Engineer: The target is a DUF3783 domain-containing protein from Lachnospiraceae, possibly just one domain of it: MEKKILYIHRKDVDKVNKVRGVAIIRKIRLLSAPEEEILSLPEDAELLKFIGFSPKEVGEFLTDLKKLGIRVDLKCMETEHNRDWSLLQLYKELEEEHQYMTARRQEQQNEENPS

The starting binder is an antibody Fv: VH: QVQLVQSGAEVKKPGSSVKVSCKASGGTFSNDIISWVRQAPGQGLEWMGWIIPIRGSTNYAQKFQGRVIITADESSNTAYMELNSLKSEDTAVYYCAKPKKHSASVESYPAILILDIWGQGTMVTVSS VL: DIVLTQTPLSLPVSLGDQASISCRSSQSFENEFFPNYVHWYLQKPGQSPKLLIYKNDFRESGVPDRFSGSGSGTDFTLKISRVEAEDLGVYFCSQGGEDGTLTFGAGTKLELK

The predicted pose of the binder on its target:
């Protein structure tokens, strides 16, 4: 299956160019989303979607980004379950999970190491 | 909160088939993955497969490939597991189970295999 | 293709003891972005399994803080700081494969001495 990414950063064009550069070097196809869908996201929205990747291949791509000092918090793999989600739905689910897990981790650490 | 309610206990003869049902109560199967897990008496848990009801997509454990058929009826919020060519070693409690919520993130893939909600179990006895 | 090895298979305790259960995965660590995740279930006699810990160390809603999970790579541990009577039963670890399959460990029976 052909490997593809959808990468969106509503504000940081330099970061977009760097992420796309890694994809081009690895012969990964770049997808775009309709402008209407992108505009429905928060003004500072960033997300990365992998299509046709194995977990190993995702890890290799993210390692390349890390070597360039690039971190993307909201990232997903396309599945049969999520392939029809709108971009906004996808973003909201990723953001909610990220916030929940961050808060849950902090809460458990506080319980284990009370001041 | 969704509950999973399974069909009642069954007694079967070797060589026959069984079909166990699993109905969502207090919610729907929409956007779910439903897994089937069995447990022989005094033994551990054994995953058999799953279905994505809205898509009809299935994934079966290698051991059961060719003998198990997992289906779903979205309109009735019911999943089914059919096991064919029954043998005495198929005597077990059969569970359906699902996650409360699917995760889309890379960090949680394949978190779809976290089984938060379990049915009550269906005892299937295969005896001559 | 994943094998989960739980030790011990039987763990006799007195109430109030600390208990520790190990789960070892045959799947080696692939990379930092896809860590090996293990989930823990408790099955009390006559009941369906219940999720306790997911993604190594997150407690499911309603699970007491005496339960904690830890581990990384291929070695994972469930700890109970002070065993209570309601904690008795069989503990299973589980792991999902990248092909969407699911594997369970053989189980650890936590029982009174």
């Amino acid at each position: 299956m052909e490997k593809k990414i959808l990468y969106i950063h509503r504000k940081d064009v330099d970061k977009v160019n760097k992420v796309r550069g890694v994809a081009i070097i690895r012969k990964i196809r770049l997808l775009s989303a309709p402008e209407e869908e992108i505009l429905s996201l928060p003004e500072d929205a960033e997300l990365l979607k992998f299509i046709g990747f194995s977990p190993k291949e995702v890890g290799e791509f993210l390692t390349d980004l890390k070597k360039l000092g690039i971190r993307v918090d909201l990232k997903c793999m396309e599945t049969e379950h999520n392939r029809d989600w709108s971009l906004l739905q996808l973003y909201k689910e990723l953001e909610e999970e990220h916030q929940y897990m961050t808060a849950r981790r902090q809460e458990q650490q506080n319980e284990e190491n009370p001041s | 909160q969704v509950q999973l309610v399974q069909s009642g206990a069954e007694v079967k003869k070797p060589g026959s088939s069984v079909k166990v049902s699993c109905k969502a109560s207090g919610g729907t199967f929409s956007n779910d993955i439903i897994s089937w897990v069995r447990q022989a008496p005094g033994q551990g848990l054994e995953w058999m497969g799953w279905i994505i009801p809205i898509r009809g997509s299935t994934n079966y454990a290698q051991k059961f490939q060719g003998r198990v058929i997992i289906t779903a009826d979205e309109s009735s919020n019911t999943a089914y597991m059919e096991l064919n060519s029954l043998k005495s070693e198929d005597t077990a409690v059969y569970y359906c189970a699902k996650p409360k919520k699917h995760s889309a993130s890379v960090e949680s893939y394949p978190a779809i295999l976290i089984l938060d909600i379990w049915g009550q179990g269906t005892m299937v006895t295969v005896s001559s | 293709d994943i094998v989960l090895t739980q030790t011990p298979l039987s763990l006799p305790v007195s109430l109030g003891d600390q208990a520790s259960i190990s789960c070892r995965s045959s799947q080696s660590f692939e990379n930092e972005f896809f860590p090996n995740y293990v989930h823990w279930y408790l099955q009390k006699p006559g009941q369906s399994p219940k999720l306790l810990i997911y993604k190594n160390d997150f407690r499911e809603s309603g699970v007491p803080d005496r339960f904690s999970g830890s581990g990384s790579g291929t070695d994972f541990t469930l700890k109970i700081s002070r065993v209570e009577a309601e904690d008795l039963g069989v503990y299973f670890c589980s792991q999902g494969g990248e092909d969407g399959t699911l594997t369970f460990g053989a189980g650890t029976k936590l029982e009174l001495k």

How does it sit?

Analyst: All structures and outcomes here come from computation, not measurement. Numbering is sequential along each chain; residues marked heavy or light are the antibody's, and the rest are the target's.

In CDR-H3, heavy Val106 lies against Phe50, Val58 and Cys76 and pairs backbones with Lys75, while nearby serines hydrogen-bond to Glu97. The other heavy loops meet Glu80, His81 and Asp84. CDR-L1 covers the helix from Pro55 to Lys66, and CDR-L2 follows Met101 to Glu111.

Engineer: What happens with heavy H102Y and A104L?

Analyst: The histidine rests on His81 and the alanine on Trp85. This mutant scores above the start, so both mutations stay. The tyrosine still meets His81, while the leucine reaches Cys76, Trp85, Leu90, Leu94 and their neighbors, and its backbone bonds to Glu97. Filling that largely hydrophobic patch probably helps, though neither mutation is tested alone.

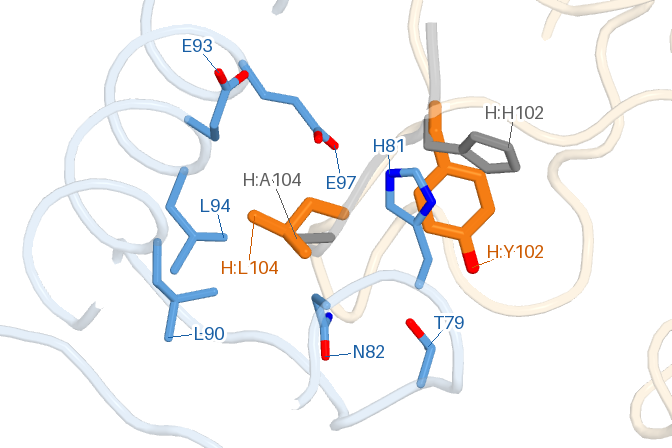
Heavy H102Y and A104L near His81, Leu94 and Glu97, with old side chains gray, new ones orange and target residues blue. Only one of the repeated predictions is pictured each time, with dashes for its possible hydrogen bonds; a bond that most other predictions lack is treated as absent in the text.

Engineer: And heavy I52S with light F29Q?

Analyst: The isoleucine lies against Glu80 and His81, the phenylalanine against Lys56. Predicted affinity is lower, and the pair is dropped. The serine hydrogen-bonds to His81, but the glutamine finds no stable partner. The new bond may not repay the lost packing.

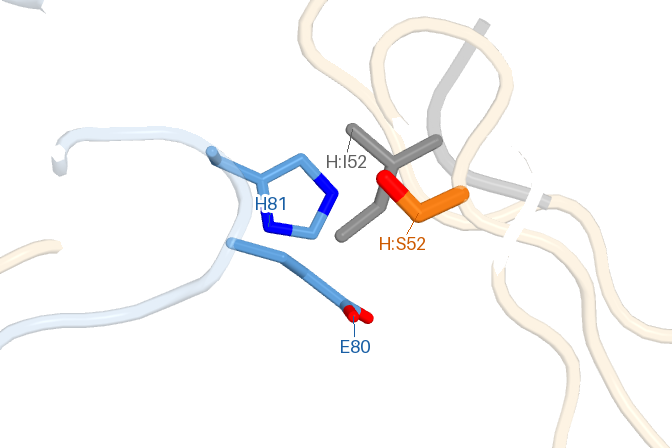
Heavy I52S beside Glu80 and His81.

Engineer: What about heavy Y109F?

Analyst: The tyrosine contacts Met77 and Thr79. Removing its hydroxyl is predicted to be harmful, so it stays. Phenylalanine meets Pro55 and Met77 but leaves Thr79, and heavy Lys101 loses its salt bridge to Glu93. Those losses may account for the cost in this background.

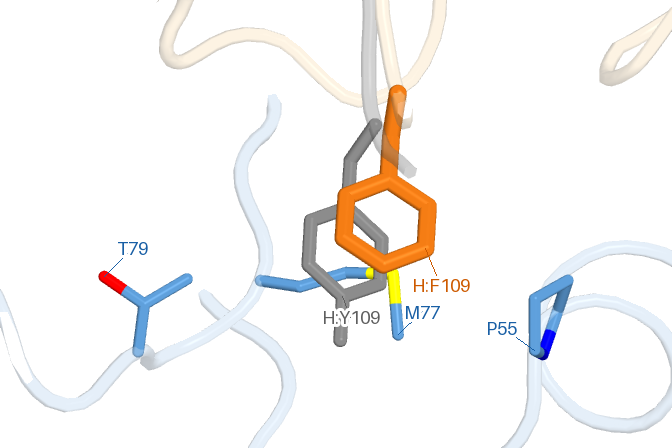
Heavy Y109F among Pro55, Met77 and Thr79.

Engineer: How do light N31D and F34G fare?

Analyst: The asparagine only grazes Pro55 and Gly59, whereas the phenylalanine covers Pro55, Val58 and Met77. The mutant scores far below the best design so far and is discarded. Its placement is too uncertain to describe contacts. Stripping a ring from a hydrophobic patch is a plausible cause, but the added charge could also matter.

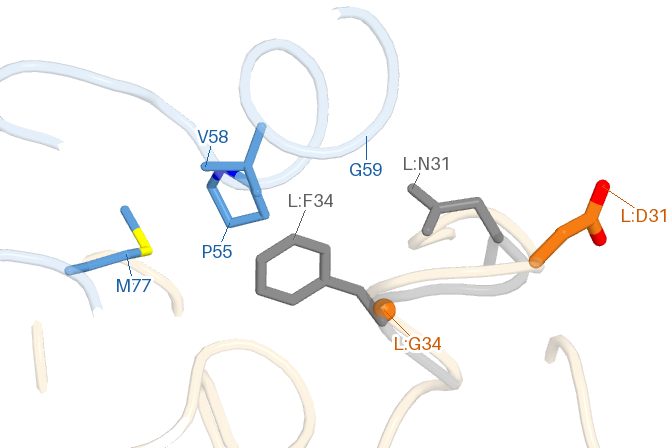
Light N31D and F34G with Pro55, Val58, Gly59 and Met77.

Engineer: What does heavy S103Y do?

Analyst: This CDR-H3 serine just brushes Glu97. Computed binding goes up, and the mutation is kept. The tyrosine lies over Glu97 and Met101, while heavy Lys101 trades its salt bridges for contact with Tyr100. A broad ring likely covers helix surface that serine cannot reach.

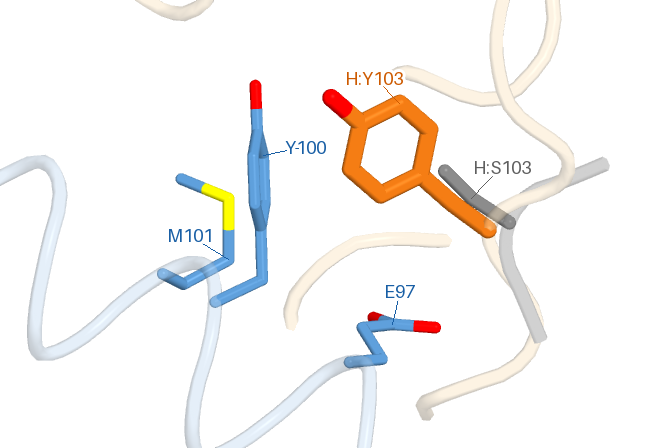
Heavy S103Y beside Glu97, Tyr100 and Met101.

Engineer: Suppose heavy Y109F comes with light F29Y and G100N.

Analyst: Heavy Tyr109 now touches Pro55 and Met77, light Phe29 skims Pro55, and light Gly100 has no lasting contact. The combination is computed to be favorable, and all three carry forward. Heavy Phe109 keeps the same partners, and neither new light residue steadily engages the target, so the contacts don't explain the gain. Since heavy Y109F alone loses earlier, context appears to matter.

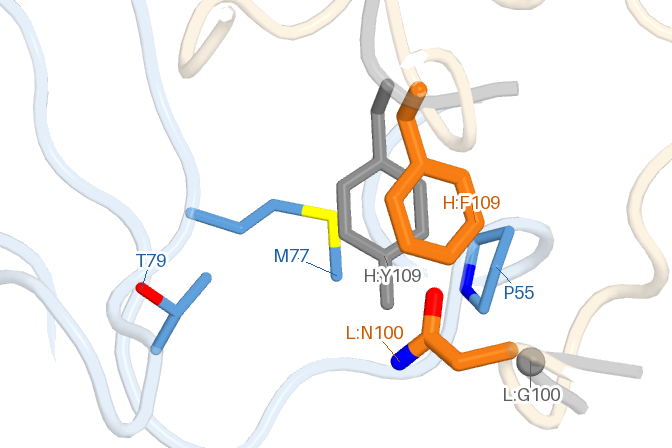
Heavy Y109F and light G100N, shown with Pro55, Met77 and Thr79.

Engineer: And heavy L104P with light Y54V?

Analyst: The leucine contacts Cys76, Glu93 and Leu94, with a backbone bond to Glu97. The framework tyrosine grazes Tyr100, Met101 and Arg104. Predicted affinity is higher, making this the best design so far. Proline sits against Trp85, Glu93 and Leu94, the valine makes no steady contact, and heavy Lys101 regains Glu93. Proline may stiffen the loop in a useful shape, though its share is unknown.

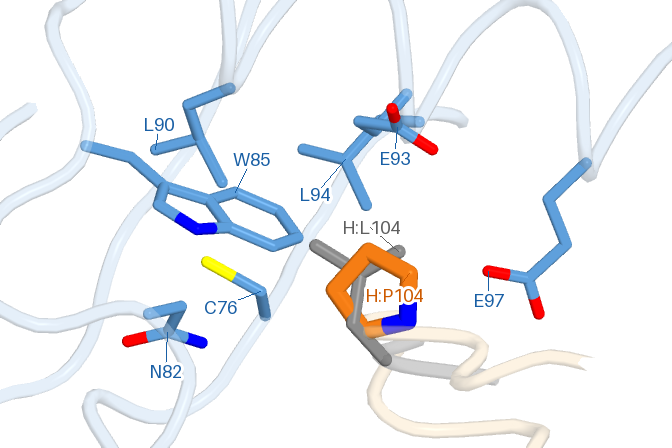
Heavy L104P near Cys76, Trp85, Glu93 and Leu94.

Engineer: What comes of heavy Y103N?

Analyst: The ring now spans Glu97, Tyr100 and Met101. Computed binding goes down sharply, so tyrosine remains. Asparagine hydrogen-bonds to Glu97 but gives up the other two, and neighboring loop residues lose bonds to Asn82 and Glu97. Together with the serine result, this suggests that broad coverage matters more here than a small polar partner.

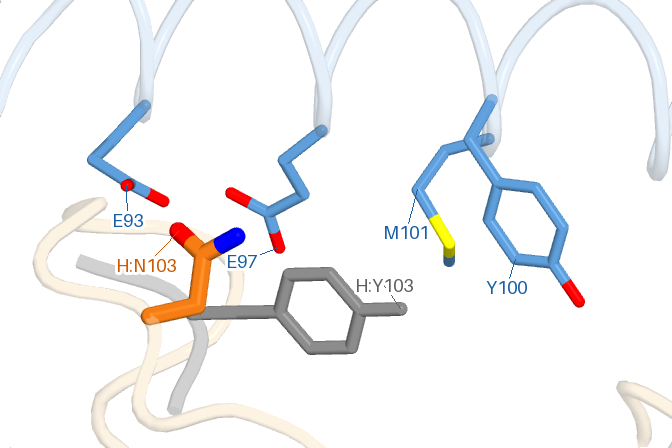
Heavy Y103N with Glu93, Glu97, Tyr100 and Met101.

Engineer: How about heavy Y102F and I112Q?

Analyst: The tyrosine hydrogen-bonds to Thr79 and Asn82 and leans on His81 and Trp85; the isoleucine brushes His81. The pair is predicted to be very harmful and is not kept. Phenylalanine retains only His81, and glutamine scarcely reaches Thr79. The missing hydroxyl is a likely cause, although the other mutation may contribute.

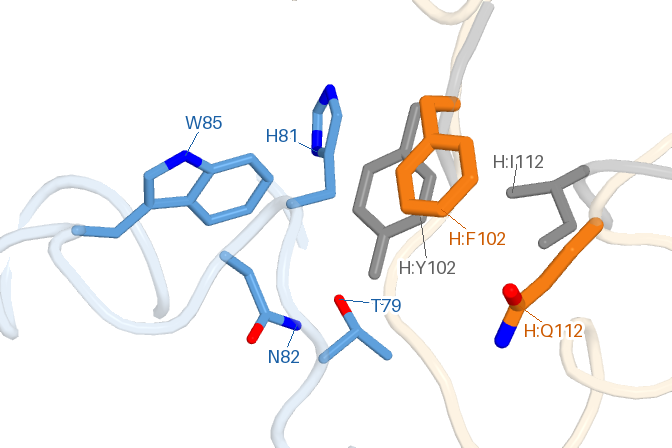
Heavy Y102F and I112Q around Thr79, His81, Asn82 and Trp85.

Engineer: And heavy I52L?

Analyst: This CDR-H2 isoleucine rests on Glu80 and His81. The swap is predicted to be helpful and joins the design. Leucine keeps both partners, while heavy Asn31 now touches His81 and bonds to its backbone. Moving the side-chain branch may let the neighboring loops settle more closely.

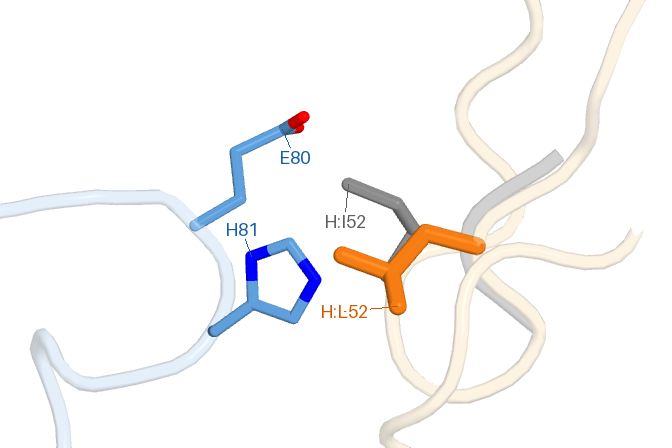
Heavy I52L next to Glu80 and His81.

Engineer: What if heavy Y102H, Y103G and P104A come together?

Analyst: The old trio stretches from Thr79 and Asn82 across Trp85 to Leu94, Tyr100 and Met101. Predicted affinity is much lower, so all three stay unchanged. Histidine holds only His81, glycine hardly meets Glu97, and alanine keeps Trp85 while adding a backbone bond to Glu97. The smaller side chains probably surrender too much packing, along with the bonds to Thr79 and Asn82.

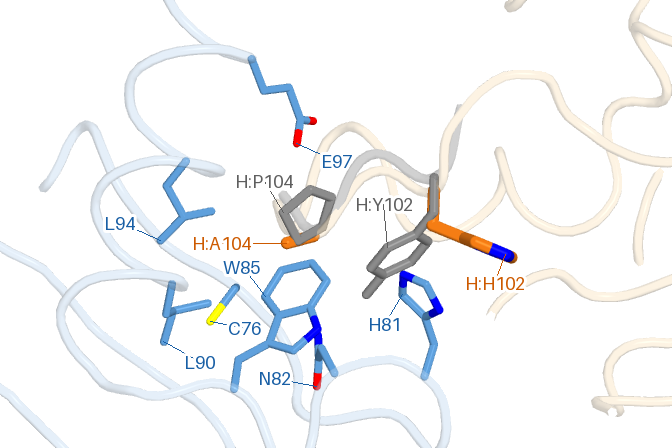
Heavy Y102H and P104A near His81, Asn82, Trp85 and Leu94.

Engineer: Consider heavy Y102V and V106I with light R59L.

Analyst: Heavy Tyr102 bonds to Thr79 and Asn82, and heavy Val106 nestles against Phe50 and Val58. Light Arg59 forms salt bridges with Glu111 and Glu112. This mutant scores below the best design so far and is set aside. Heavy Val102 touches only His81. The isoleucine keeps the Lys75 backbone bond but exchanges Phe50 and Val58 for Met77, and the leucine cannot form salt bridges. Any of these could be responsible.

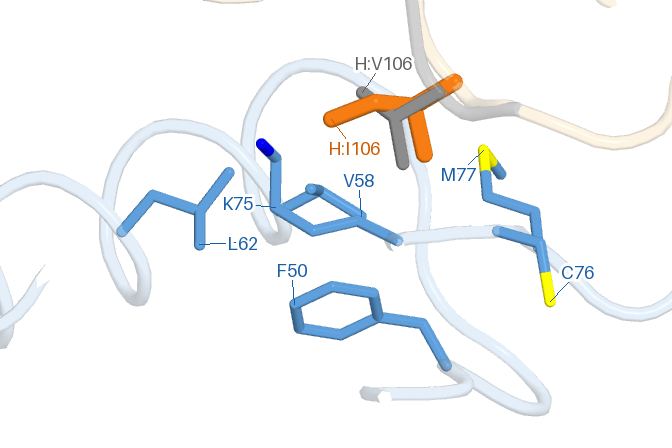
Heavy V106I among Phe50, Val58, Lys75, Cys76 and Met77.

Engineer: What about heavy Y102F, E107D and I112S?

Analyst: The tyrosine has its bonds to Thr79 and Asn82, the glutamate pairs with Lys75, and the isoleucine now presses on His81. The set is computed to be strongly unfavorable and is rejected. Aspartate preserves the salt bridge, but phenylalanine loses the bonds and Trp85, and serine leaves His81. That points tentatively to the latter two mutations.

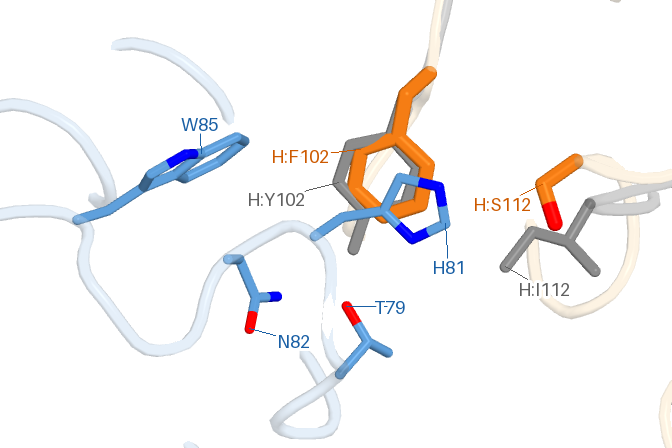
Heavy Y102F and I112S with Thr79, His81, Asn82 and Trp85.

Engineer: And heavy L52Q with light R59S?

Analyst: The leucine contacts Glu80 and His81; the arginine engages Arg104, Gln108, Glu111 and Glu112. Computed binding goes down steeply, and neither mutation is adopted. Glutamine bonds to the Glu80 backbone but leaves His81, against which heavy Asn31 and heavy Ile33 also stop packing. The serine has no stable contact. Two separate parts of the interface seem to loosen at once.

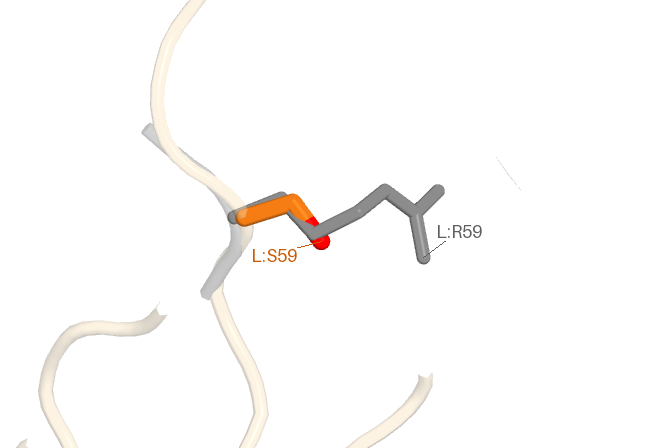
Light R59S, with the old binder laid onto the new pose and no target residue close enough to draw.

Engineer: Which design is best overall?

Analyst: The one carrying heavy I52L, H102Y, S103Y, A104P and Y109F, plus light F29Y, Y54V and G100N. It scores far above the start, with a confidently predicted interface: VH: QVQLVQSGAEVKKPGSSVKVSCKASGGTFSNDIISWVRQAPGQGLEWMGWILPIRGSTNYAQKFQGRVIITADESSNTAYMELNSLKSEDTAVYYCAKPKKYYPSVESFPAILILDIWGQGTMVTVSS VL: DIVLTQTPLSLPVSLGDQASISCRSSQSYENEFFPNYVHWYLQKPGQSPKLLIVKNDFRESGVPDRFSGSGSGTDFTLKISRVEAEDLGVYFCSQGGEDNTLTFGAGTKLELK

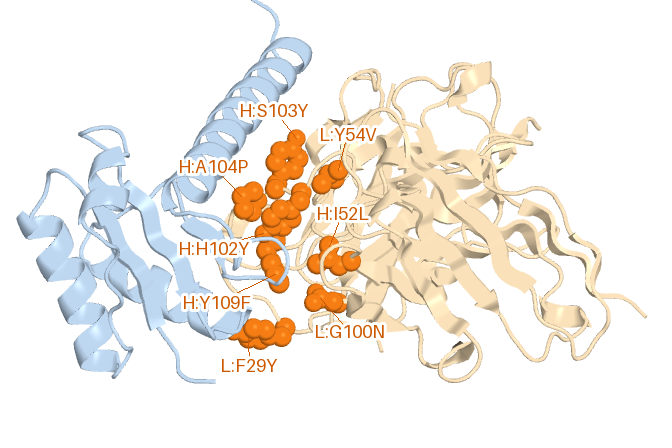
The whole final complex, with the target pale blue, the binder pale orange and side chains that differ from the start as orange spheres.

Engineer: So what does this target want from a binder?

Analyst: The predictions favor a CDR-H3 that combines broad packing with well-placed hydrogen bonds. Single mutations support heavy Tyr103 across Glu97, Tyr100 and Met101 and, in CDR-H2, heavy Leu52 against Glu80 and His81.

Evidence from grouped mutations is less direct. It favors heavy Tyr102 bonding to Thr79 and Asn82, heavy Pro104 by Trp85 and Leu94, compact heavy Val106 by Phe50, and nonpolar heavy Ile112 at His81. It also favors aromatic light Phe34 over Pro55, Val58 and Met77, and positive light Arg59 facing Glu111 and Glu112.

The predictions argue against small or polar replacements at the packing sites, even when they add a hydrogen bond, and against removing the hydroxyl of heavy Tyr102 or the charge of light Arg59.